# Tuning an antibody Fv against the FAD assembly factor SdhE

The target, SdhE from Candidatus Endolissoclinum faulkneri (possibly one domain of the protein): MTKALEARKKQLRYRSTHTGSKDTELILGQFANKHLESLGESDLDKYEHLLNIEHNLLYRLITNKKIPDKELDTSVLQMLRMLTLNCIK

The starting antibody Fv: VH: EVQLVESGGDLVKPGGSLKLSCAASGFNFKYYGMSWVRQTPDKRLEWVATISSSGSYTYYPDTVKGRFTISRDNAKNTLYLQMSSLKSEDTAMYYCTRLLYSGYSEGGVFEYWGQGTSVTVSS VL: NIMMTQSPSSLAVSAGEKVTMNCKSSQSLLDSKDGENDLAWYQQKPGQSPKLLIYWASTRYSGVPDRFTGSGSGTDFTLTISSVQTEDLAVYYCHQYLPNSPSTFGGGTKLEIK

Folding the sequences together gives this model.
Amino acid sequence: MTKALEARKKQLRYRSTHTGSKDTELILGQFANKHLESLGESDLDKYEHLLNIEHNLLYRLITNKKIPDKELDTSVLQMLRMLTLNCIK
Amino acid sequence: EVQLVESGGDLVKPGGSLKLSCAASGFNFKYYGMSWVRQTPDKRLEWVATISSSGSYTYYPDTVKGRFTISRDNAKNTLYLQMSSLKSEDTAMYYCTRLLYSGYSEGGVFEYWGQGTSVTVSS
Amino acid sequence: NIMMTQSPSSLAVSAGEKVTMNCKSSQSLLDSKDGENDLAWYQQKPGQSPKLLIYWASTRYSGVPDRFTGSGSGTDFTLTISSVQTEDLAVYYCHQYLPNSPSTFGGGTKLEIK
Repeated sequence: MTKALEARKKQLRYRSTHTGSKDTELILGQFANKHLESLGESDLDKYEHLLNIEHNLLYRLITNKKIPDKELDTSVLQMLRMLTLNCIK
Repeated sequence: EVQLVESGGDLVKPGGSLKLSCAASGFNFKYYGMSWVRQTPDKRLEWVATISSSGSYTYYPDTVKGRFTISRDNAKNTLYLQMSSLKSEDTAMYYCTRLLYSGYSEGGVFEYWGQGTSVTVSS
Repeated sequence: NIMMTQSPSSLAVSAGEKVTMNCKSSQSLLDSKDGENDLAWYQQKPGQSPKLLIYWASTRYSGVPDRFTGSGSGTDFTLTISSVQTEDLAVYYCHQYLPNSPSTFGGGTKLEIK
């Protein structure tokens, strides 16, 4: 269990910096450094889903240029949006 | 890799019923809205039904509302379309599609498409 | 329902030529909440399922070659292929997906390569 959770977080950290888009990698890399280790499994599921979203849509969601639907309107997305304010400025 | 494989298409008589299935793999099915889109013999595309990621919301155009039911089993990674009171104008190739995101509206972008399953309604 | 009209219904060009095809909607596709036009383009090659090319009128889906360009706004939209390749033989469909309207498609434009 603990080793499986550590492996999952390691994989998600790698994916956070290898999305194929520099703009999303900056924000996601900062999120991974700051928050990823403290996330529970439910929030890890939500973060993993965001990493699977097509990068144009993901960028609009994390920069507040697209209103999320119910499934995406989560505390994880809100944390990413707060980091975006720091990265853009 | 994302895969969507439809099955259950058949030849049926008008007034008949048919249930289509779509087996999904290569992604976390429970996070995505799903739709059925059909292509009629004249090659026109028609949206048929949408279901939200949780299954709690469904949407239909007036042409099929009351006759078709979209459903999903997230434990089995399977999307369904139950069709009843079938008409000749329901003859089409039926495609399973994955929406770009979670499917809580009538609109949505059809990101991935299966190969389709053929339904023919004829006397 | 929003009616989608595509023109021309078919055209034929030589490889390397520029192709332009049009899509017109019966009402504006501008989603005022996010400022995007909810218009997508799909490519369907012979014997294949449709594939997403463009959404938000002008955003290329991941992996789509840059010779494909979507443009337009409101009710008038254009798909342009800047230098047609032989593998671009397909029918192209536009699609509106406004959140409070049933999704509808244009009738398609068939592109043939001479």

The starting Fv covers a site rich in charged residues. Heavy CDR-H1 lies against target Asp45 and His49, while CDR-H2 and CDR-H3 meet target Asp69, Lys70 and Glu71. The light chain covers target Glu54 through Leu57 and forms salt bridges to target Arg60 and Lys66. Residues are numbered sequentially along each chain, not by an antibody convention.

All structures and binding effects here are model predictions, not experimental findings.

## 1. Heavy Tyr31Met + light Ser62Thr

Heavy Tyr31Met + light Ser62Thr comes out level with the starting design in the prediction. Heavy Tyr31 rests on target Asp45 and His49; methionine shifts to Lys46 and His49, hydrogen-bonding to the latter through its backbone. Nearby, heavy Lys30 gains a salt bridge to target Asp45. Light Thr62 keeps the serine's hydrogen bonds to target Glu54 and His55, as its hydroxyl allows, and adds packing on His55. The extra contacts bring no net gain, and the start remains the current lead.

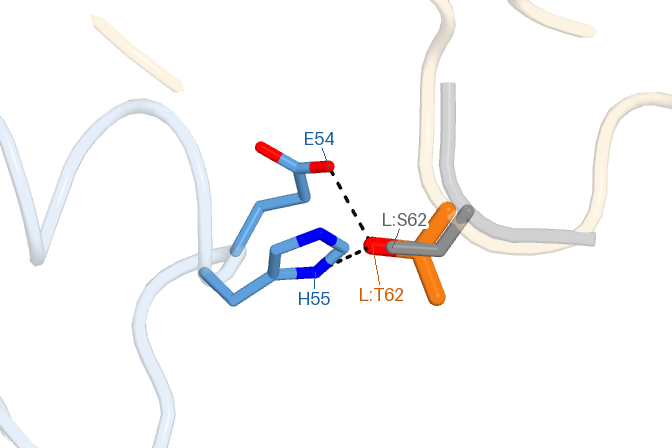
Light Ser62Thr beside target Glu54 and His55, with the old side chain in gray, the new one in orange and target residues in blue. Throughout, dashed lines are the polar contacts of just the one model drawn; only those that persist from model to model count as bonds in the text.

## 2. Heavy Tyr57Phe

With heavy Tyr57Phe, the prediction is essentially unchanged. This CDR-H2 tyrosine hydrogen-bonds to target Lys70, whereas phenylalanine, lacking the hydroxyl, makes no lasting contact. The bond seems dispensable in this background, but removing it gains nothing, so tyrosine stays.

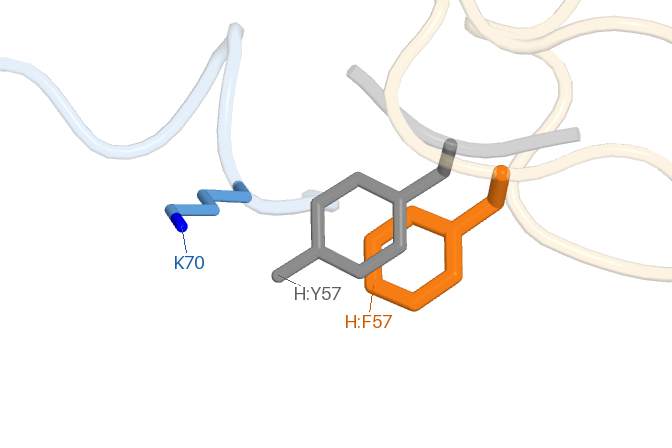
Heavy Tyr57Phe near target Lys70.

## 3. Heavy Tyr101Glu

Heavy Tyr101Glu comes out ahead in the prediction. The tyrosine, in CDR-H3, simply leans on target Leu57. Glutamate preserves that packing and adds a salt bridge to target Lys66. It also brings negative charge close to target Asp69, but the favorable pairing apparently outweighs the repulsion. This mutant becomes the current lead.

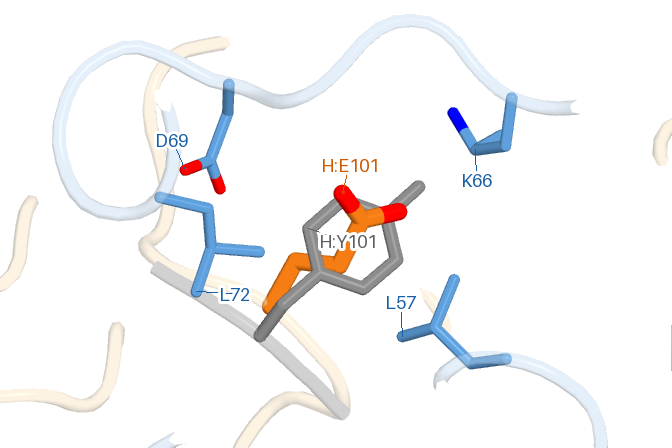
Heavy Tyr101Glu among target Leu57, Lys66, Asp69 and Leu72.

## 4. Heavy Tyr32His + heavy Tyr104Glu

The prediction puts heavy Tyr32His + heavy Tyr104Glu on a par with the current lead. At heavy 32, histidine sits against target His49 as tyrosine does. At heavy 104, tyrosine packs against target Lys70, while glutamate contacts both Asp69 and Lys70 and hydrogen-bonds to the backbone of Lys70 and Glu71. Those bonds come with like charges nearby, on target Asp69 and Glu71. Both changes could be neutral, or one could mask the other, and neither is kept.

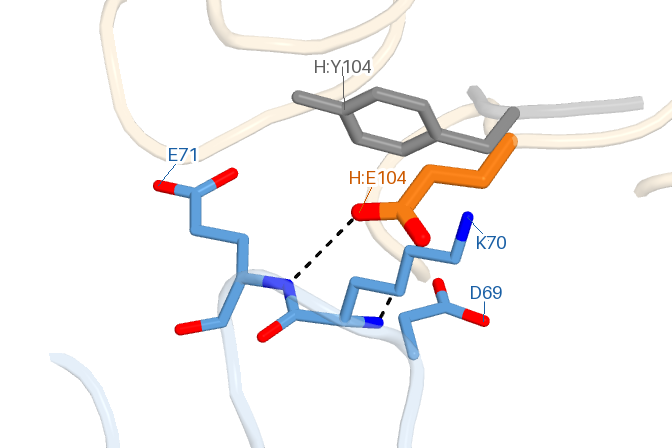
Heavy Tyr104Glu beside target Asp69, Lys70 and Glu71.

## 5. Light Tyr55Thr + light Thr59Val

Light Tyr55Thr + light Thr59Val falls behind in the prediction. In the current lead, the framework residue light Tyr55 packs against target Glu54 and hydrogen-bonds to it, and light Thr59 in CDR-L2 touches target Asn56. The mutant cannot be placed reliably, so its contacts are unknown. Threonine may be too short to replace the ring, and valine removes a polar group beside an asparagine; either could be responsible. Both are dropped.

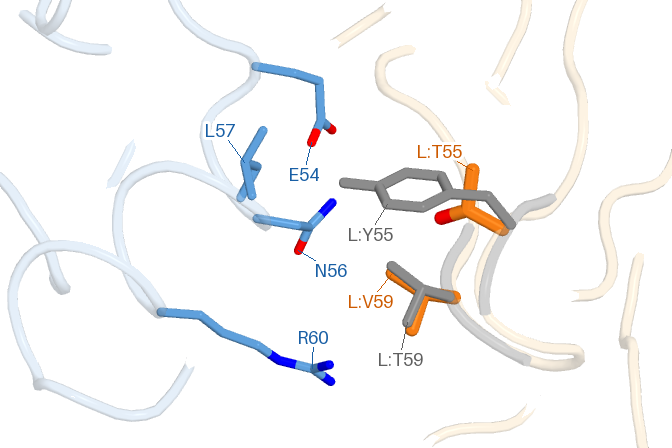
Light Tyr55Thr + light Thr59Val laid onto the earlier design's pose, with target Glu54, Asn56, Leu57 and Arg60.

## 6. Heavy Ser53Arg + heavy Leu100Ile

Heavy Ser53Arg + heavy Leu100Ile comes out behind the current lead in the prediction. Heavy Ser53 normally hydrogen-bonds to target Glu71, and heavy Leu100 lies against target Glu54 and Leu57. No dependable binding geometry emerges for the mutant. Arginine complements glutamate in charge but may be too long for a spot that serine already reaches, and isoleucine's branch near the backbone could disturb CDR-H3 packing. The effects cannot be separated, and the lead stands.

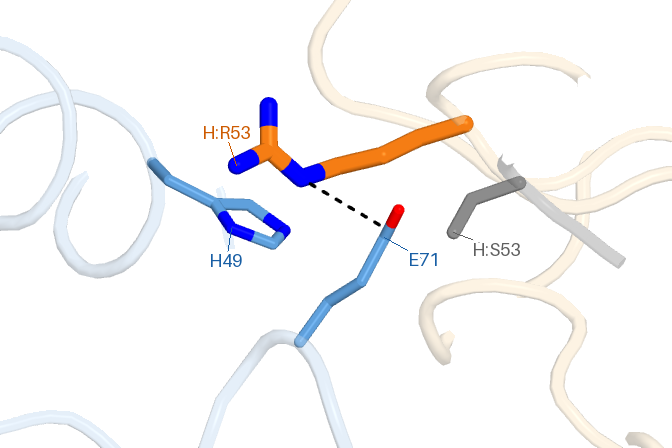
Heavy Ser53Arg near target His49 and Glu71.

## 7. Heavy Tyr31Leu + heavy Glu101Gln

For heavy Tyr31Leu + heavy Glu101Gln, the prediction is far behind the current lead. In the lead, heavy Tyr31 contacts target His49 and Glu71, and heavy Glu101 pairs with target Lys66. Glutamine has nearly glutamate's shape but no charge for a salt bridge, while leucine gives up the aromatic ring. Both losses are plausible causes, though the mutant's placement is too uncertain to confirm either. Neither change goes forward.

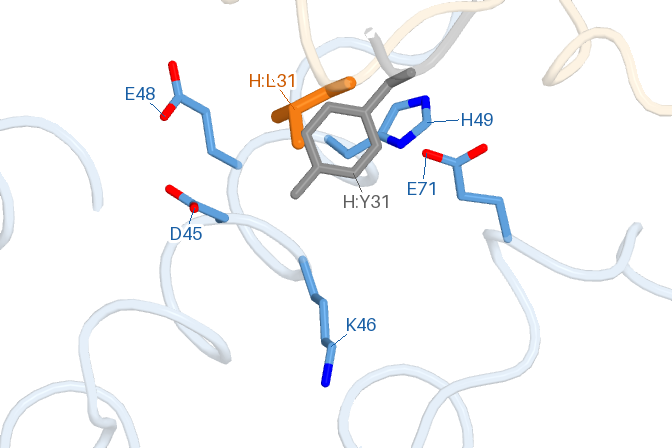
Heavy Tyr31Leu with target Asp45, Lys46, Glu48, His49 and Glu71.

## 8. Heavy Tyr32Ala + heavy Ser102Ile

Heavy Tyr32Ala + heavy Ser102Ile trails by a wide margin in the prediction. Heavy Tyr32 covers target His49, while heavy Ser102 hydrogen-bonds to target Asp69 through both backbone and side chain, and touches Glu71. Alanine removes the ring, and isoleucine puts a bulky hydrocarbon beside acidic residues. With no trustworthy model of this complex, these remain possible explanations only. The lead is unchanged.

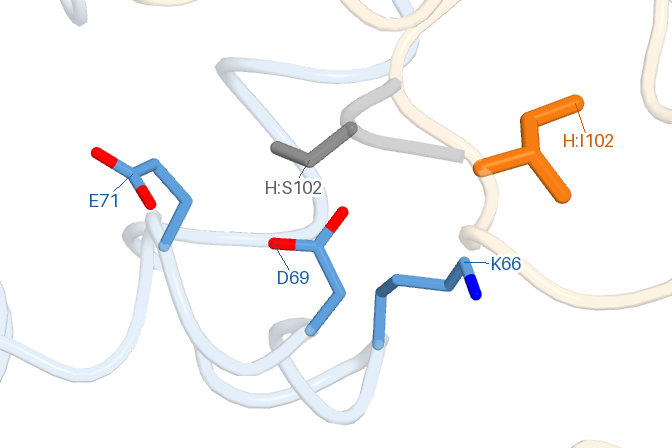
Heavy Ser102Ile laid onto the earlier design's pose, with target Lys66, Asp69 and Glu71.

## 9. Light Tyr55Phe

Light Tyr55Phe ties with the current lead in the prediction. Phenylalanine loses the hydrogen bond to target Glu54 but still packs against it. Light Ser62 also loses its backbone bond to that residue, and light Trp56 picks up contact with target Asn56. The hydroxyl looks expendable when the ring remains, which would fit the poorer showing of the threonine pair in mutant 5. The lead keeps its tyrosine.

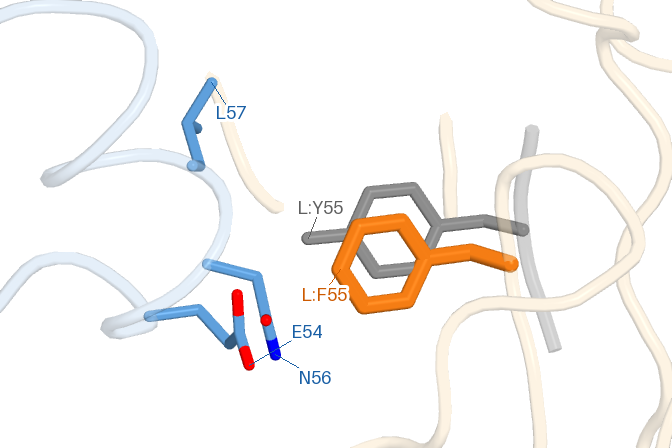
Light Tyr55Phe beside target Glu54, Asn56 and Leu57.

## 10. Heavy Tyr32Trp + light Tyr55Phe

In the prediction, heavy Tyr32Trp + light Tyr55Phe moves ahead. Where heavy Tyr32 touches only target His49, the larger indole spreads across His49, Asn52 and Ile53. Light Phe55 again rests on target Glu54 without a hydrogen bond, and light Arg60 and Ser62 lose backbone bonds to the target. Since light Tyr55Phe alone is neutral on the same lead, the tryptophan is the likely source of the gain, presumably by covering more surface. Both changes enter the current lead.

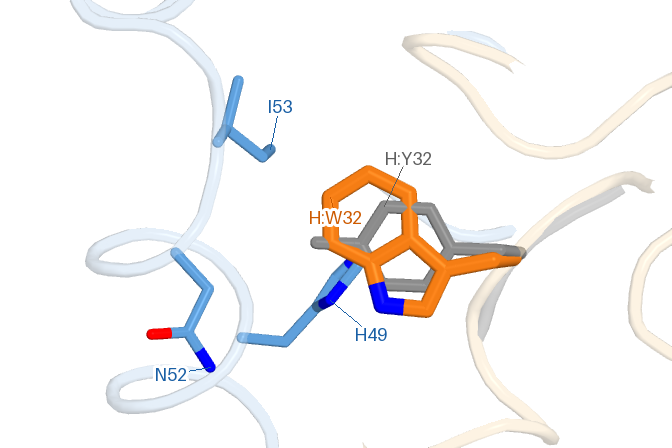
Heavy Tyr32Trp against target His49, Asn52 and Ile53.

## 11. Heavy Tyr57Phe

On the current lead, heavy Tyr57Phe comes out far behind in the prediction. Again the change removes the hydroxyl that bonds to target Lys70, but now the Fv finds no convincing position on the target. The same change is neutral in mutant 2, so its cost seems to depend on the rest of the antibody; the contacts do not show why. Tyrosine is retained.

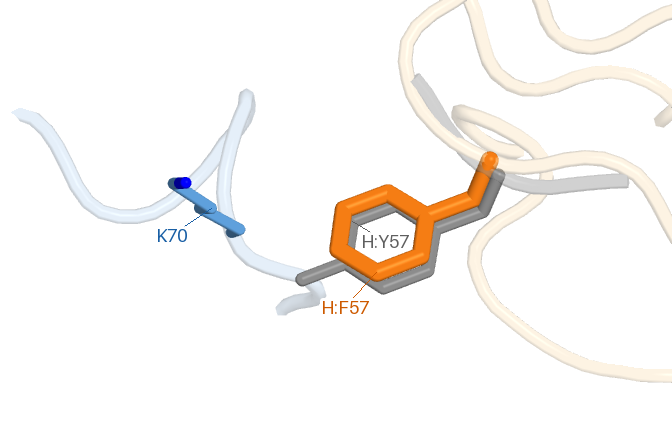
Heavy Tyr57Phe near target Lys70.

## 12. Heavy Tyr31Leu + heavy Ser53His

Heavy Tyr31Leu + heavy Ser53His lands a long way behind in the prediction. Leucine still touches target His49, and histidine keeps the serine's hydrogen bond to target Glu71 while adding packing there. Heavy Tyr104 loses its own bond to that glutamate, which hardly explains so large a drop. Leucine at heavy 31 also appears in mutant 7, and a larger residue at heavy 53 in mutant 6, so both are suspect, though neither is tested alone. The pair is discarded.

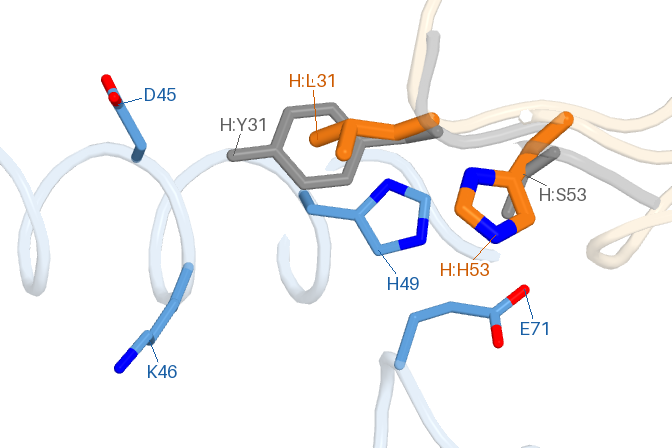
Heavy Tyr31Leu + heavy Ser53His with target Asp45, Lys46, His49 and Glu71.

## 13. Heavy Ser102Val

The prediction places heavy Ser102Val behind the current lead. Serine hydrogen-bonds to target Asp69 and touches Glu71; valine merely rests on Asp69, losing even the backbone bond. New hydrogen bonds from heavy Ser54 to target Glu71 do not make up the difference. As the isoleucine pair in mutant 8 also suggests, a branched, nonpolar side chain probably fits poorly against this acidic patch. Serine stays.

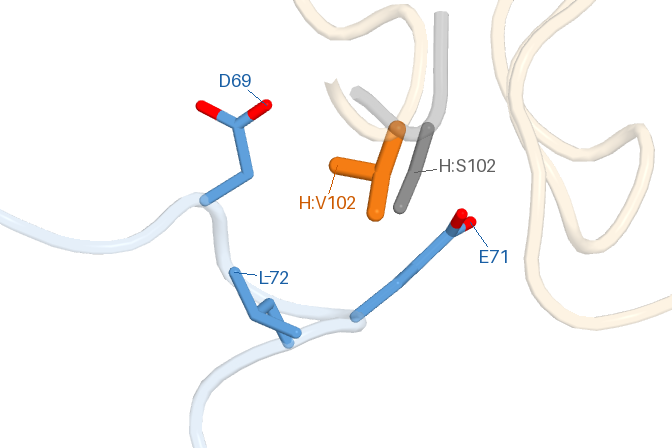
Heavy Ser102Val beside target Asp69, Glu71 and Leu72.

## 14. Heavy Thr58Ile + light Asp38Asn

Heavy Thr58Ile + light Asp38Asn comes out ahead in the prediction. Neither position, in CDR-H2 and CDR-L1 respectively, makes steady contact with the target before or after. Elsewhere, heavy Tyr31 gains packing on target Glu71 and heavy Tyr57 on Lys70, while heavy Tyr104 lets go of Glu71. An indirect effect on loop shape or charge is possible, but the contacts neither explain the gain nor assign it to one change. Both join the current lead.

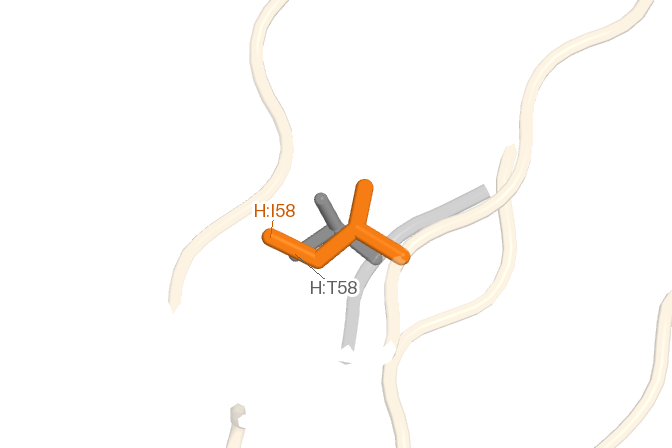
Heavy Thr58Ile, with no target residue close enough to be drawn.

## 15. Heavy Tyr104Glu

Heavy Tyr104Glu pulls ahead of the current lead in the prediction. Tyrosine lies on target Asp69 and Lys70; glutamate extends the packing to Glu71 and hydrogen-bonds to the backbone of Lys70 and Glu71. Heavy Ser54 gains bonds to target Glu71, although heavy Ser102 loses its side-chain bond to Asp69 and heavy Tyr31 and Tyr57 give up their recently gained packing.

A carboxylate is a good acceptor for backbone NH groups, which may outweigh the neighboring negative charges. The same backbone bonds form in mutant 4 without a net gain, so either the histidine there offsets them or the benefit depends on later changes. The glutamate is kept.

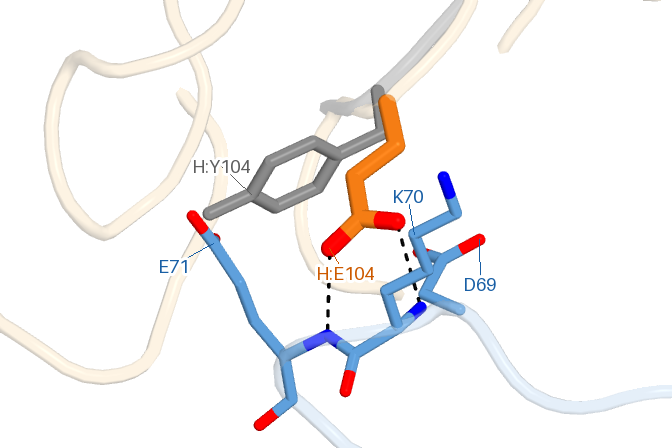
Heavy Tyr104Glu against target Asp69, Lys70 and Glu71.

## The final design

Mutant 15 is the best overall, far ahead of the start in the prediction and with a confidently modelled interface. It carries heavy Tyr32Trp + Thr58Ile + Tyr101Glu + Tyr104Glu and light Asp38Asn + Tyr55Phe.

Final sequence: VH: EVQLVESGGDLVKPGGSLKLSCAASGFNFKYWGMSWVRQTPDKRLEWVATISSSGSYIYYPDTVKGRFTISRDNAKNTLYLQMSSLKSEDTAMYYCTRLLESGESEGGVFEYWGQGTSVTVSS VL: NIMMTQSPSSLAVSAGEKVTMNCKSSQSLLDSKDGENNLAWYQQKPGQSPKLLIFWASTRYSGVPDRFTGSGSGTDFTLTISSVQTEDLAVYYCHQYLPNSPSTFGGGTKLEIK

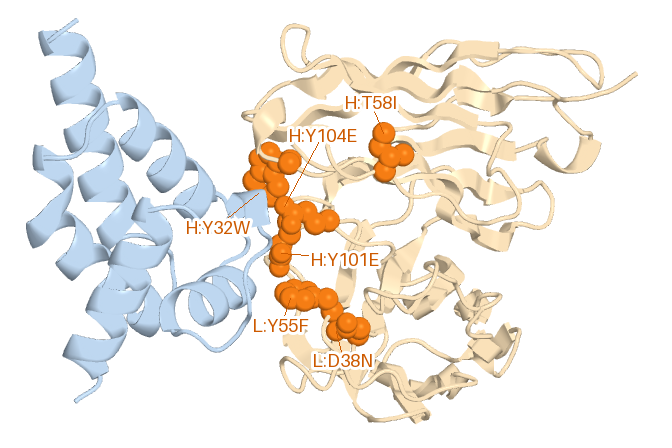
The whole final complex, with the target in pale blue, the Fv in pale orange and side chains that differ from the start as orange spheres.

## What this target wants from a binder

The predictions favor a large aromatic at heavy 32, spanning target His49, Asn52 and Ile53, and a glutamate at heavy 101, paired with target Lys66. Along target Asp69 to Glu71, they favor polar partners: serines at heavy 53 and 102 and, in the final background, a glutamate at heavy 104 that binds the target backbone. On the light chain, the favored designs keep a ring at position 55 against target Glu54, Trp56 over target Asn56, Leu57 and Arg60, and salt bridges from light Asp34 and Glu36 to target Lys66 and Arg60, although those last three light residues are never varied.

The predictions argue against branched hydrophobes at heavy 102 and against removing the hydroxyl of heavy Tyr57, a change that is neutral at best. With less certainty, because the changes come in pairs, they also disfavor leucine at heavy 31, bulky residues at heavy 53, loss of the charge at heavy 101, and small side chains in place of the rings at heavy 32 and light 55.